The DUF1844 domain-containing protein from Actinomycetes poses a problem of mixed chemistry. The site considered here combines a pair of histidines, scattered carboxylates, helical surface rich in small residues, and a loop in which hydrophobic and polar side chains sit side by side. A binder has to cover the nonpolar parts while leaving the polar groups either solvated or paired. The starting design is a 70-residue minibinder of two helices joined by a loop. All structures and outcomes described here are model predictions, and none has been checked by experiment.

Target sequence: MAQEPHSTSATRDLMRLSAVEILGAHATDLMTAAAVKLGLFENTEEEQDLAEARILIEALAGLINAAAPQLGHHHAAPLRDGLSTLQKAFREAQEIPDPPGEGPGEGQSRRR

Starting binder sequence: MSEAEREAERADILDAFEIDMRNLGDMLEIPREAAGPEGFSWEGPAARMVLELMARSVRRAERELREVDA

A model of the two together, with the target as the first chain:
Amino acid sequence: MAQEPHSTSATRDLMRLSAVEILGAHATDLMTAAAVKLGLFENTEEEQDLAEARILIEALAGLINAAAPQLGHHHAAPLRDGLSTLQKAFREAQEIPDPPGEGPGEGQSRRR
Amino acid sequence: MSEAEREAERADILDAFEIDMRNLGDMLEIPREAAGPEGFSWEGPAARMVLELMARSVRRAERELREVDA
């Protein structure tokens, strides 16, 4: 809930954040939301929703794949680690696993 | 690789590490504040996942800095 201390100029100047900082923050929100939908937080275990988690993980993968060539290897690697960890958690939560390559974010090599 | 290129690479590695740790910290802080102290567990699977990602980030930065000097 608390994002940053509120101030008139310094702490919430989104117009001055770098693209790396903005994209990292959005990727983090998607990772957090996916973890919630996977039931990984104490208050969300009984509210696991794999359909929602799938949507969020797919969106996260799309964001990373679009951003990575522009951000460079060092800034993209942490995001890919986060994505990979969520993909593993999603697979472990499934009663019937997706076929290889069919899980969320695994189809990003398509050319369309 | 020139020394100027090595310094730029080190700066880039450390910048990425700093941003990653900040983002991973936010990943725990946002749900913790939303759930309140009774609704969050530092022993739960989300906390373990984030701490593992932080540990990987430390190891990656160490490896990458060493490789710049190699």
């Amino acid at each position: 809930m608390a994002q940053e201390p509120h101030s008139t100029s310094a702490t919430r100047d989104l117009m001055r954040l770098s693209a790396v900082e903005i994209l990292g923050a959005h990727a983090t929100d998607l990772m957090t939301a996916a973890a919630v939908k996977l039931g990984l937080f104490e208050n969300t275990e009984e509210e696991q929703d794999l359909a929602e988690a799938r949507i969020l993980i797919e969106a996260l993968a799309g964001l990373i794949n679009a951003a990575a060539p522009q951000l460079g290897h060092h800034h993209a690697a942490p995001l890919r680690d986060g994505l990979s960890t969520l993909q593993k958690a999603f697979r472990e939560a499934q009663e019937i696993p997706d076929p290889p390559g069919e899980g969320p974010g695994e189809g990003q090599s398509r050319r369309r | 690789m020139s020394e100027a290129e090595r310094e730029a690479e080190r700066a880039d590695i450390l910048d990425a590490f700093e941003i990653d740790m900040r983002n991973l910290g936010d990943m725990l802080e946002i749900p913790r504040e939303a759930a309140g102290p009774e609704g969050f567990s530092w022993e739960g699977p989300a906390a373990r996942m984030v701490l593992e990602l932080m540990a990987r980030s430390v190891r990656r930065a160490e490896r990458e800095l060493r490789e710049v000097d190699a």

Each round applies a binder mutation to the running best, which is initially the starting design.

## Round 1: p.Arg6Lys

The p.Arg6Lys mutation leaves computed binding about the same and is not kept. Neither side chain makes a stable contact with the target from this position early in helix 1, so the exchange preserves a positive charge away from the interface.

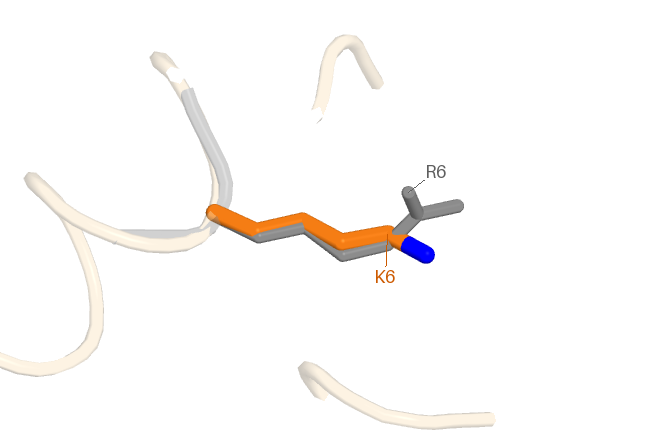
Close-up of p.Arg6Lys, with the old side chain gray and the new one orange; target residues, blue in these close-ups, are too distant to appear here. Throughout, dashed lines are the polar contacts of just the one model drawn; only those that persist from model to model count as bonds in the text.

## Round 2: p.Arg60Met

With p.Arg60Met, computed binding goes down, and the arginine stays. In helix 2, binder Arg60 lies against target Ala77 and Pro78 and forms a salt bridge with target Asp81. Methionine, long but uncharged, retains only the Ala77 contact. New salt bridges appear from binder Asp26 to target Arg12 and from binder Arg56 to target Asp81, but they apparently do not make up for the loss.

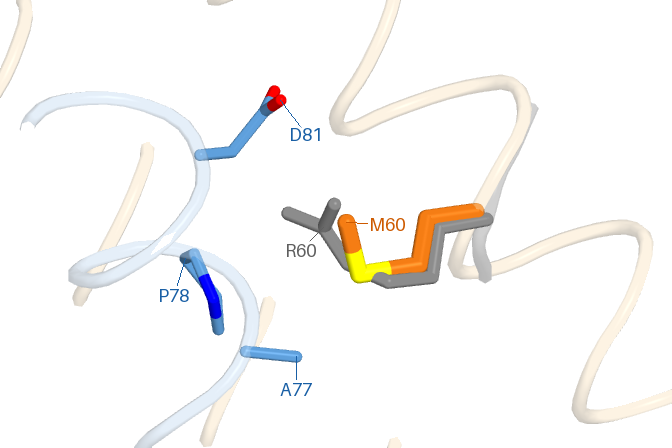
The p.Arg60Met mutation beside target Ala77, Pro78 and Asp81.

## Round 3: p.Ile13Lys

The p.Ile13Lys mutation is expected to reduce affinity sharply and is discarded. Ile13, in binder helix 1, rests against target His74. Lysine keeps that contact and adds a hydrogen bond to the histidine, but binder Glu9 loses both its hydrogen bond and its packing with His74, and binder Asp15 loses its hydrogen bond to target His75. The lysine may compete with an existing polar network, costing more than its own bond contributes.

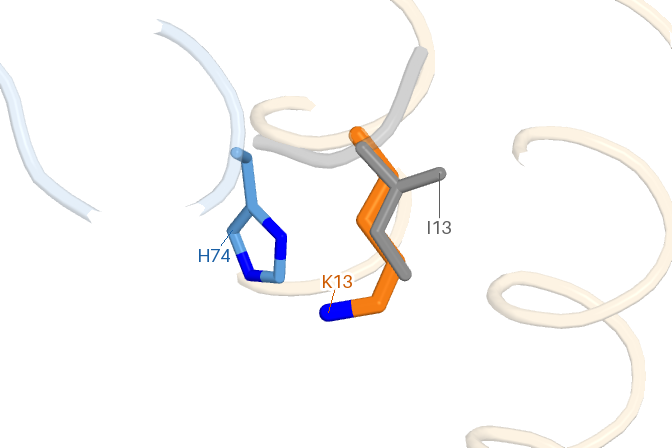
The p.Ile13Lys mutation next to target His74.

## Round 4: p.Ala35Ser

Predicted affinity is essentially unchanged by p.Ala35Ser, so the alanine remains. Near the end of binder helix 1, Ala35 only grazes target Asn43, whereas serine forms a hydrogen bond with it. Such a bond may do little more than replace bonds to water.

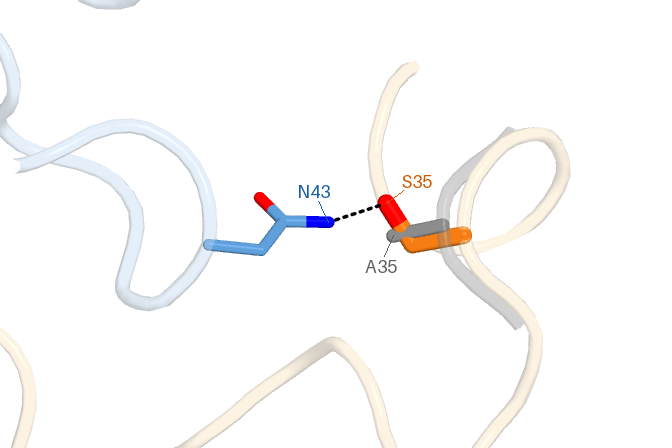
The p.Ala35Ser mutation with target Asn43.

## Round 5: p.Ile30Leu

Computed binding holds level with p.Ile30Leu, which is not adopted. At this stage, Ile30 in binder helix 1 has no persistent target contact, and leucine just brushes target Thr32. The two isomers have similar size and hydrophobicity and seem equally acceptable here.

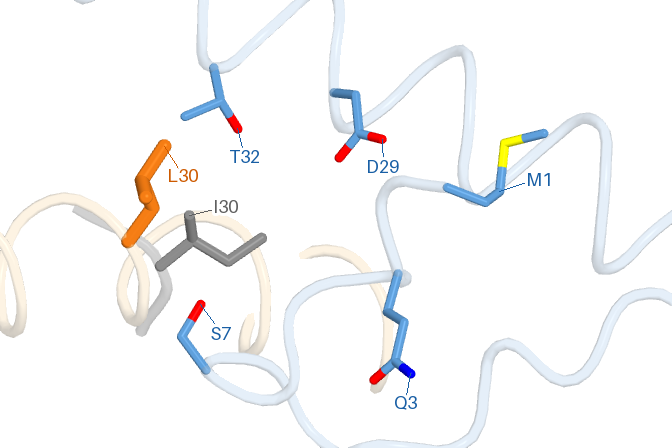
The p.Ile30Leu mutation with target Met1, Gln3, Ser7, Asp29 and Thr32.

## Round 6: p.Met49His

After p.Met49His, computed binding goes down steeply, and the running best stands. Met49 in binder helix 2 nestles against target Leu40, Thr85 and Leu86, a largely nonpolar patch where the loop meets a helix. The histidine variant cannot be placed reliably on the target, so its contacts are unknown. A rigid, polar ring is plausibly a poor substitute for a flexible hydrophobic chain between leucines.

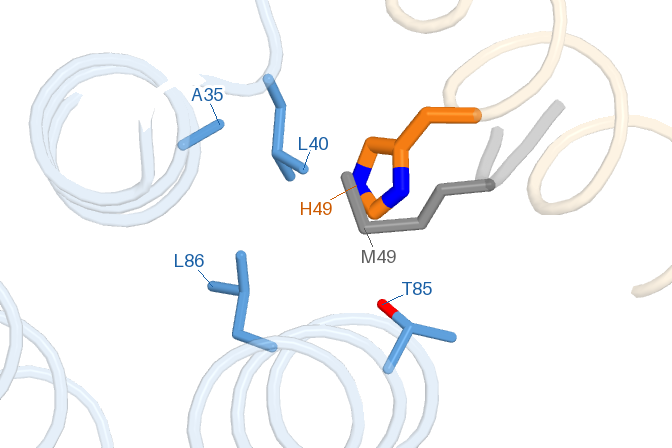
The p.Met49His mutation among target Ala35, Leu40, Thr85 and Leu86.

## Round 7: p.Asn23His

The p.Asn23His mutation is expected to reduce affinity and is set aside. Asn23 in binder helix 1 contacts target Thr28. Histidine keeps that contact, adds a hydrogen bond to Thr28 and reaches target Gly24 and Ala25. These gains do not explain the decline, although the larger ring may sit uncomfortably close to the target helix.

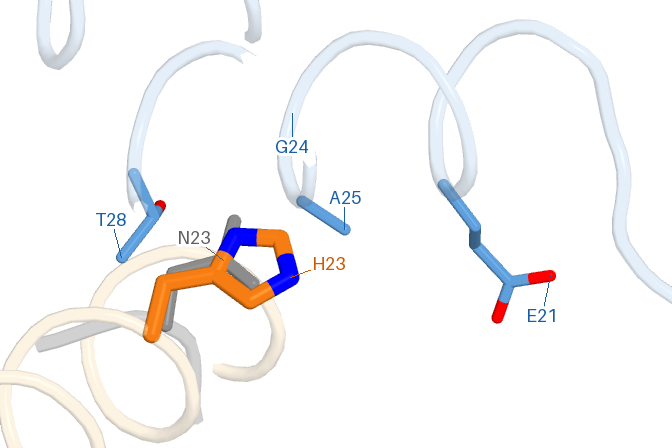
The p.Asn23His mutation facing target Glu21, Gly24, Ala25 and Thr28.

## Round 8: p.Ala16Phe

A large fall in computed binding follows p.Ala16Phe, and the alanine is retained. Ala16 in binder helix 1 fits against target His74 and His75. Phenylalanine contacts His75 and target Val20, while binder Glu9 and Ile13 both lose their hold on His74. Binder Ala35 gains contact with target Asn43, and binder Arg56 gains packing and a salt bridge with target Asp81. Such distant changes suggest that the bulky ring shifts the binder, at the expense of the contacts around His74.

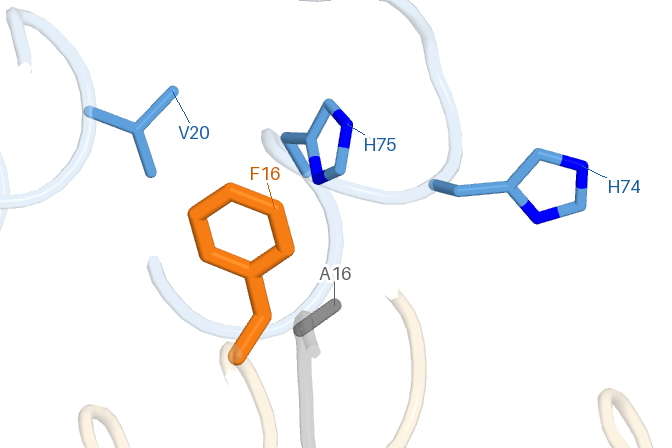
The p.Ala16Phe mutation with target Val20, His74 and His75.

## Round 9: p.Arg56Phe

The p.Arg56Phe mutation is expected to reduce affinity greatly and is not carried forward. Arg56 in binder helix 2 makes only marginal contact with target Asp81 and Thr85, and the variant yields no dependable binding geometry. Those light contacts do not account for so large an effect. One possibility is that a rigid aromatic ring is poorly tolerated where a flexible cation lay near the carboxylate.

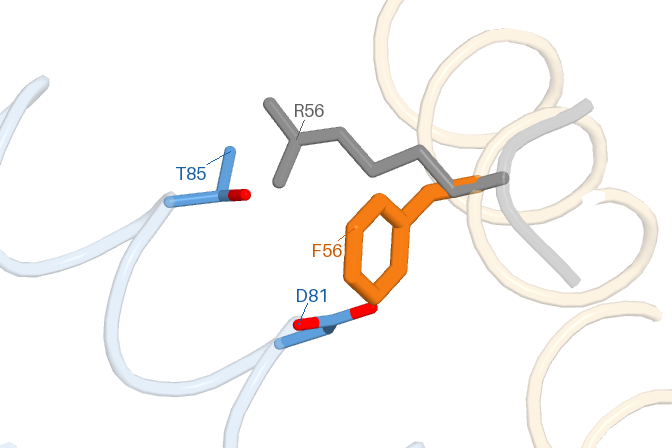
The p.Arg56Phe variant superimposed on the earlier design's pose, with target Asp81 and Thr85.

## Round 10: p.Ala34Val

The p.Ala34Val mutation makes no appreciable difference to predicted affinity, and the running best is unchanged. Neither residue engages the target steadily from this position late in helix 1, so the added hydrophobic bulk appears to find no partner.

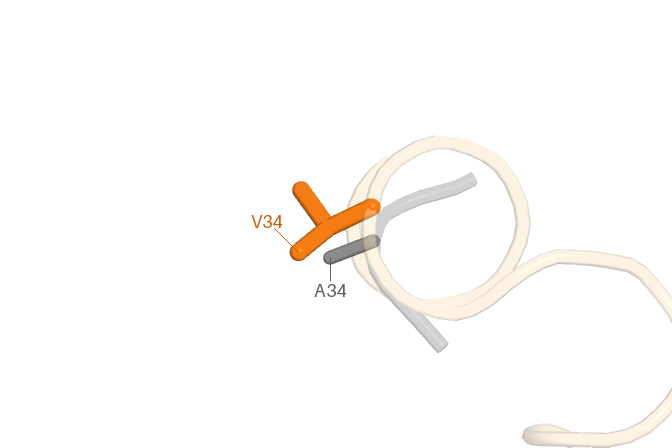
The p.Ala34Val mutation, with no target residue near enough to be drawn.

## Round 11: p.Gly39Val

With p.Gly39Val, computed binding goes up, and the variant becomes the running best. Gly39 in the binder loop only skims target Glu42 and Asn43, whereas Val39 forms a backbone-to-backbone hydrogen bond with Glu42. Because the bond involves the main chain, the side chain probably acts indirectly. Glycine is very flexible, and β-branched valine favors extended conformations that may position the loop for pairing.

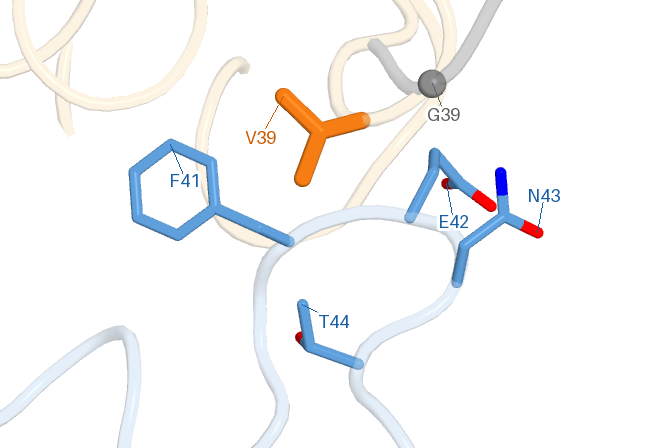
The p.Gly39Val mutation alongside target Phe41, Glu42, Asn43 and Thr44.

## Round 12: p.Met27Gln

Added to the Val39 design, p.Met27Gln is expected to reduce affinity substantially and is dropped. Met27 in binder helix 1 lies against target Met31 and Thr32. Glutamine instead contacts target Thr28 and hydrogen-bonds to Thr32, and binder Ser41 gains a hydrogen bond to target Glu42. The two side chains are similar in length, so the likely cost is the exchange of nonpolar packing against Met31 for an amide that is expensive to remove from water.

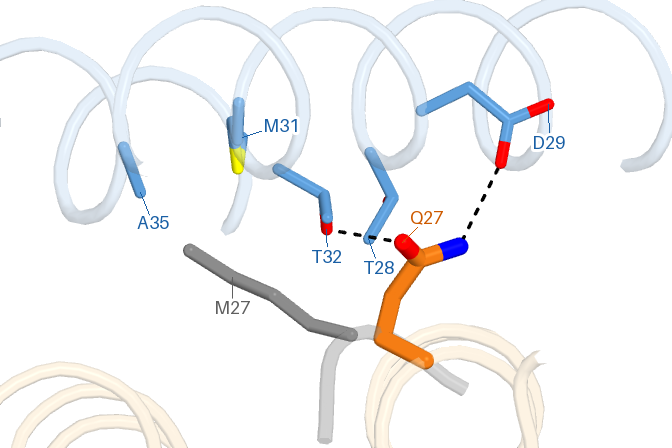
The p.Met27Gln mutation with target Thr28, Asp29, Met31, Thr32 and Ala35.

## Round 13: p.Val58Ile

Computed binding barely moves with p.Val58Ile, and the valine stays. This helix 2 position has no lasting target contact with either residue, consistent with a neutral result for a small, conservative enlargement.

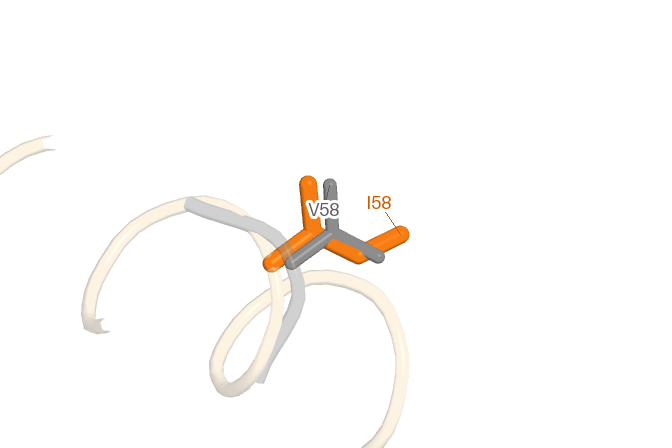
The p.Val58Ile mutation, with no target residue within drawing distance.

## Round 14: p.Glu33His

Computed binding goes down with p.Glu33His, which is not retained. Neither side chain at this helix 1 position contacts the target consistently. Elsewhere, binder Asp12 gains contact with target His74, and binder Asn23 with target Gly24. The contacts leave the result unexplained, though the loss of a negative charge or of glutamate's helix-forming tendency could contribute.

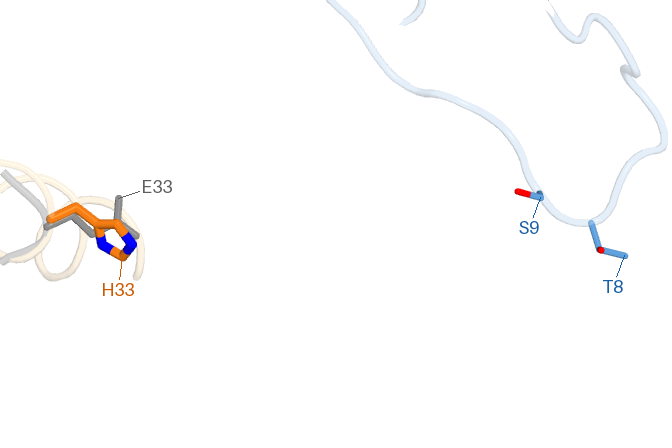
The p.Glu33His mutation with target Thr8 and Ser9.

## Round 15: p.Met49Ala

The p.Met49Ala mutation is expected to reduce affinity, so the methionine is kept. Where Met49 reaches from binder helix 2 to target Leu40, Thr85 and Leu86, alanine scarcely reaches Thr85. Binder Met27 also loses contact with target Thr32, while binder Leu53 gains contact with Thr85 and binder Arg56 forms a salt bridge with target Asp81. Together with round 6, this suggests that the patch needs hydrophobic bulk: alanine leaves it unfilled, and histidine offers an unsuitable shape or polarity.

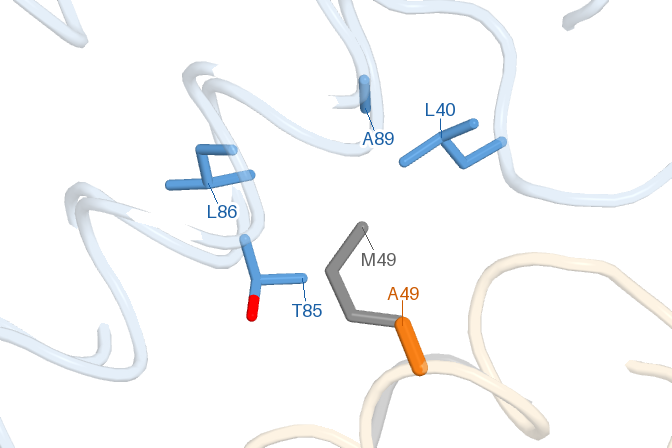
The p.Met49Ala mutation opposite target Leu40, Thr85, Leu86 and Ala89.

## Round 16: p.Pro31Ile

The p.Pro31Ile mutation is expected to enhance affinity and joins Val39 in the running best. Pro31 in binder helix 1 contacts target Thr32 and Phe41. Isoleucine keeps only Phe41, but its neighbors engage the target loop more closely. Binder Ala34 now meets Phe41 and makes a backbone hydrogen bond to target Asn43, and binder Val39 settles against target Glu42 as binder Ser41 loses that contact. Proline lacks the amide hydrogen needed for regular helical bonding, so its replacement may let the end of the helix seat better.

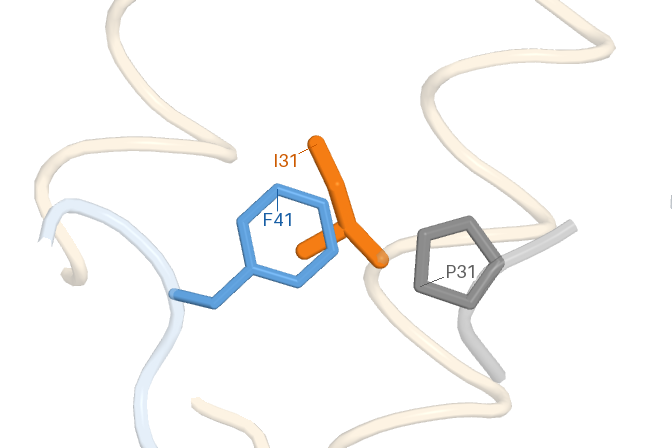
The p.Pro31Ile mutation beside target Phe41, with the old binder superimposed on the new pose.

## Round 17: p.Ile31Ala

With p.Ile31Ala, computed binding goes down, and the isoleucine remains. Alanine still touches target Phe41 from helix 1, but the backbone hydrogen bond from binder Ala34 to target Asn43 disappears. Binder Met27 also loses contact with target Met31, and binder Ala46 loses its packing against target Leu40. Since alanine suits helices well, the benefit of isoleucine probably depends on its larger hydrophobic side chain and not solely on the removal of proline.

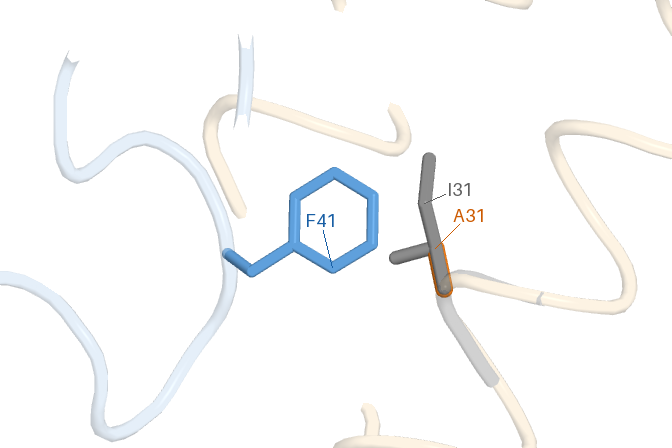
The p.Ile31Ala mutation next to target Phe41.

## The resulting design

The best design overall is p.Pro31Ile + p.Gly39Val, whose predicted binding is far better than that of the starting design.

Final binder sequence: MSEAEREAERADILDAFEIDMRNLGDMLEIIREAAGPEVFSWEGPAARMVLELMARSVRRAERELREVDA

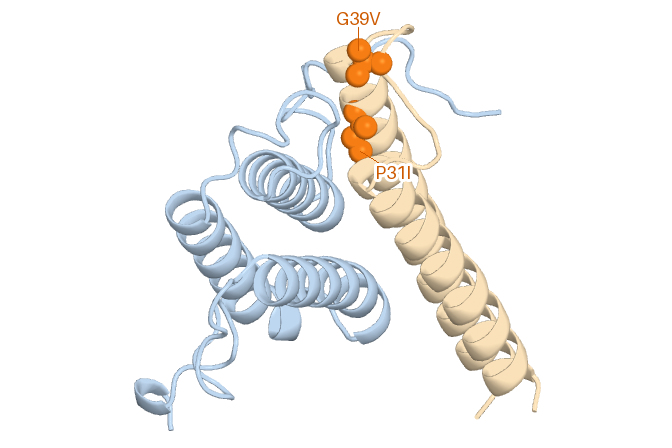
The whole final complex, with the target pale blue, the binder pale orange and the side chains changed by p.Pro31Ile + p.Gly39Val as orange spheres.

## What the predictions favor

The predictions favor hydrophobic side chains on and around the target loop. Binder Met49 covers target Leu40, Thr85 and Leu86, binder Met27 covers target Thr28, Met31 and Thr32, and binder Ile31 meets target Phe41. Backbone hydrogen bonds, from binder Ala46 to target Leu40 and from binder Ala34 to target Asn43, accompany this packing. In the binder loop, valine is preferred to glycine at position 39, beside target Glu42.

Around target His74 and His75, the favored arrangement is a nonpolar Ile13 and a small Ala16 on the binder, with its acidic Glu9, Asp15 and Glu64 supplying hydrogen bonds. Near target Asp81, the predictions favor arginine at binder positions 56 and 60, and against target Thr28 they prefer the compact Asn23 to histidine. Binder Arg22 also pairs with target Glu21, although neither it nor those hydrogen-bonding acids were varied.

The modelled outcomes argue against polar replacements at binder positions 27 and 49, truncation to alanine at 31 and 49, lysine at 13, aromatic bulk at 16 and 56, loss of the charge at 60, and histidine at 23 and 33. Conservative changes at or beyond the rim of the interface make little difference, and a new side-chain hydrogen bond is not expected to repay the loss of existing packing or of an established polar network.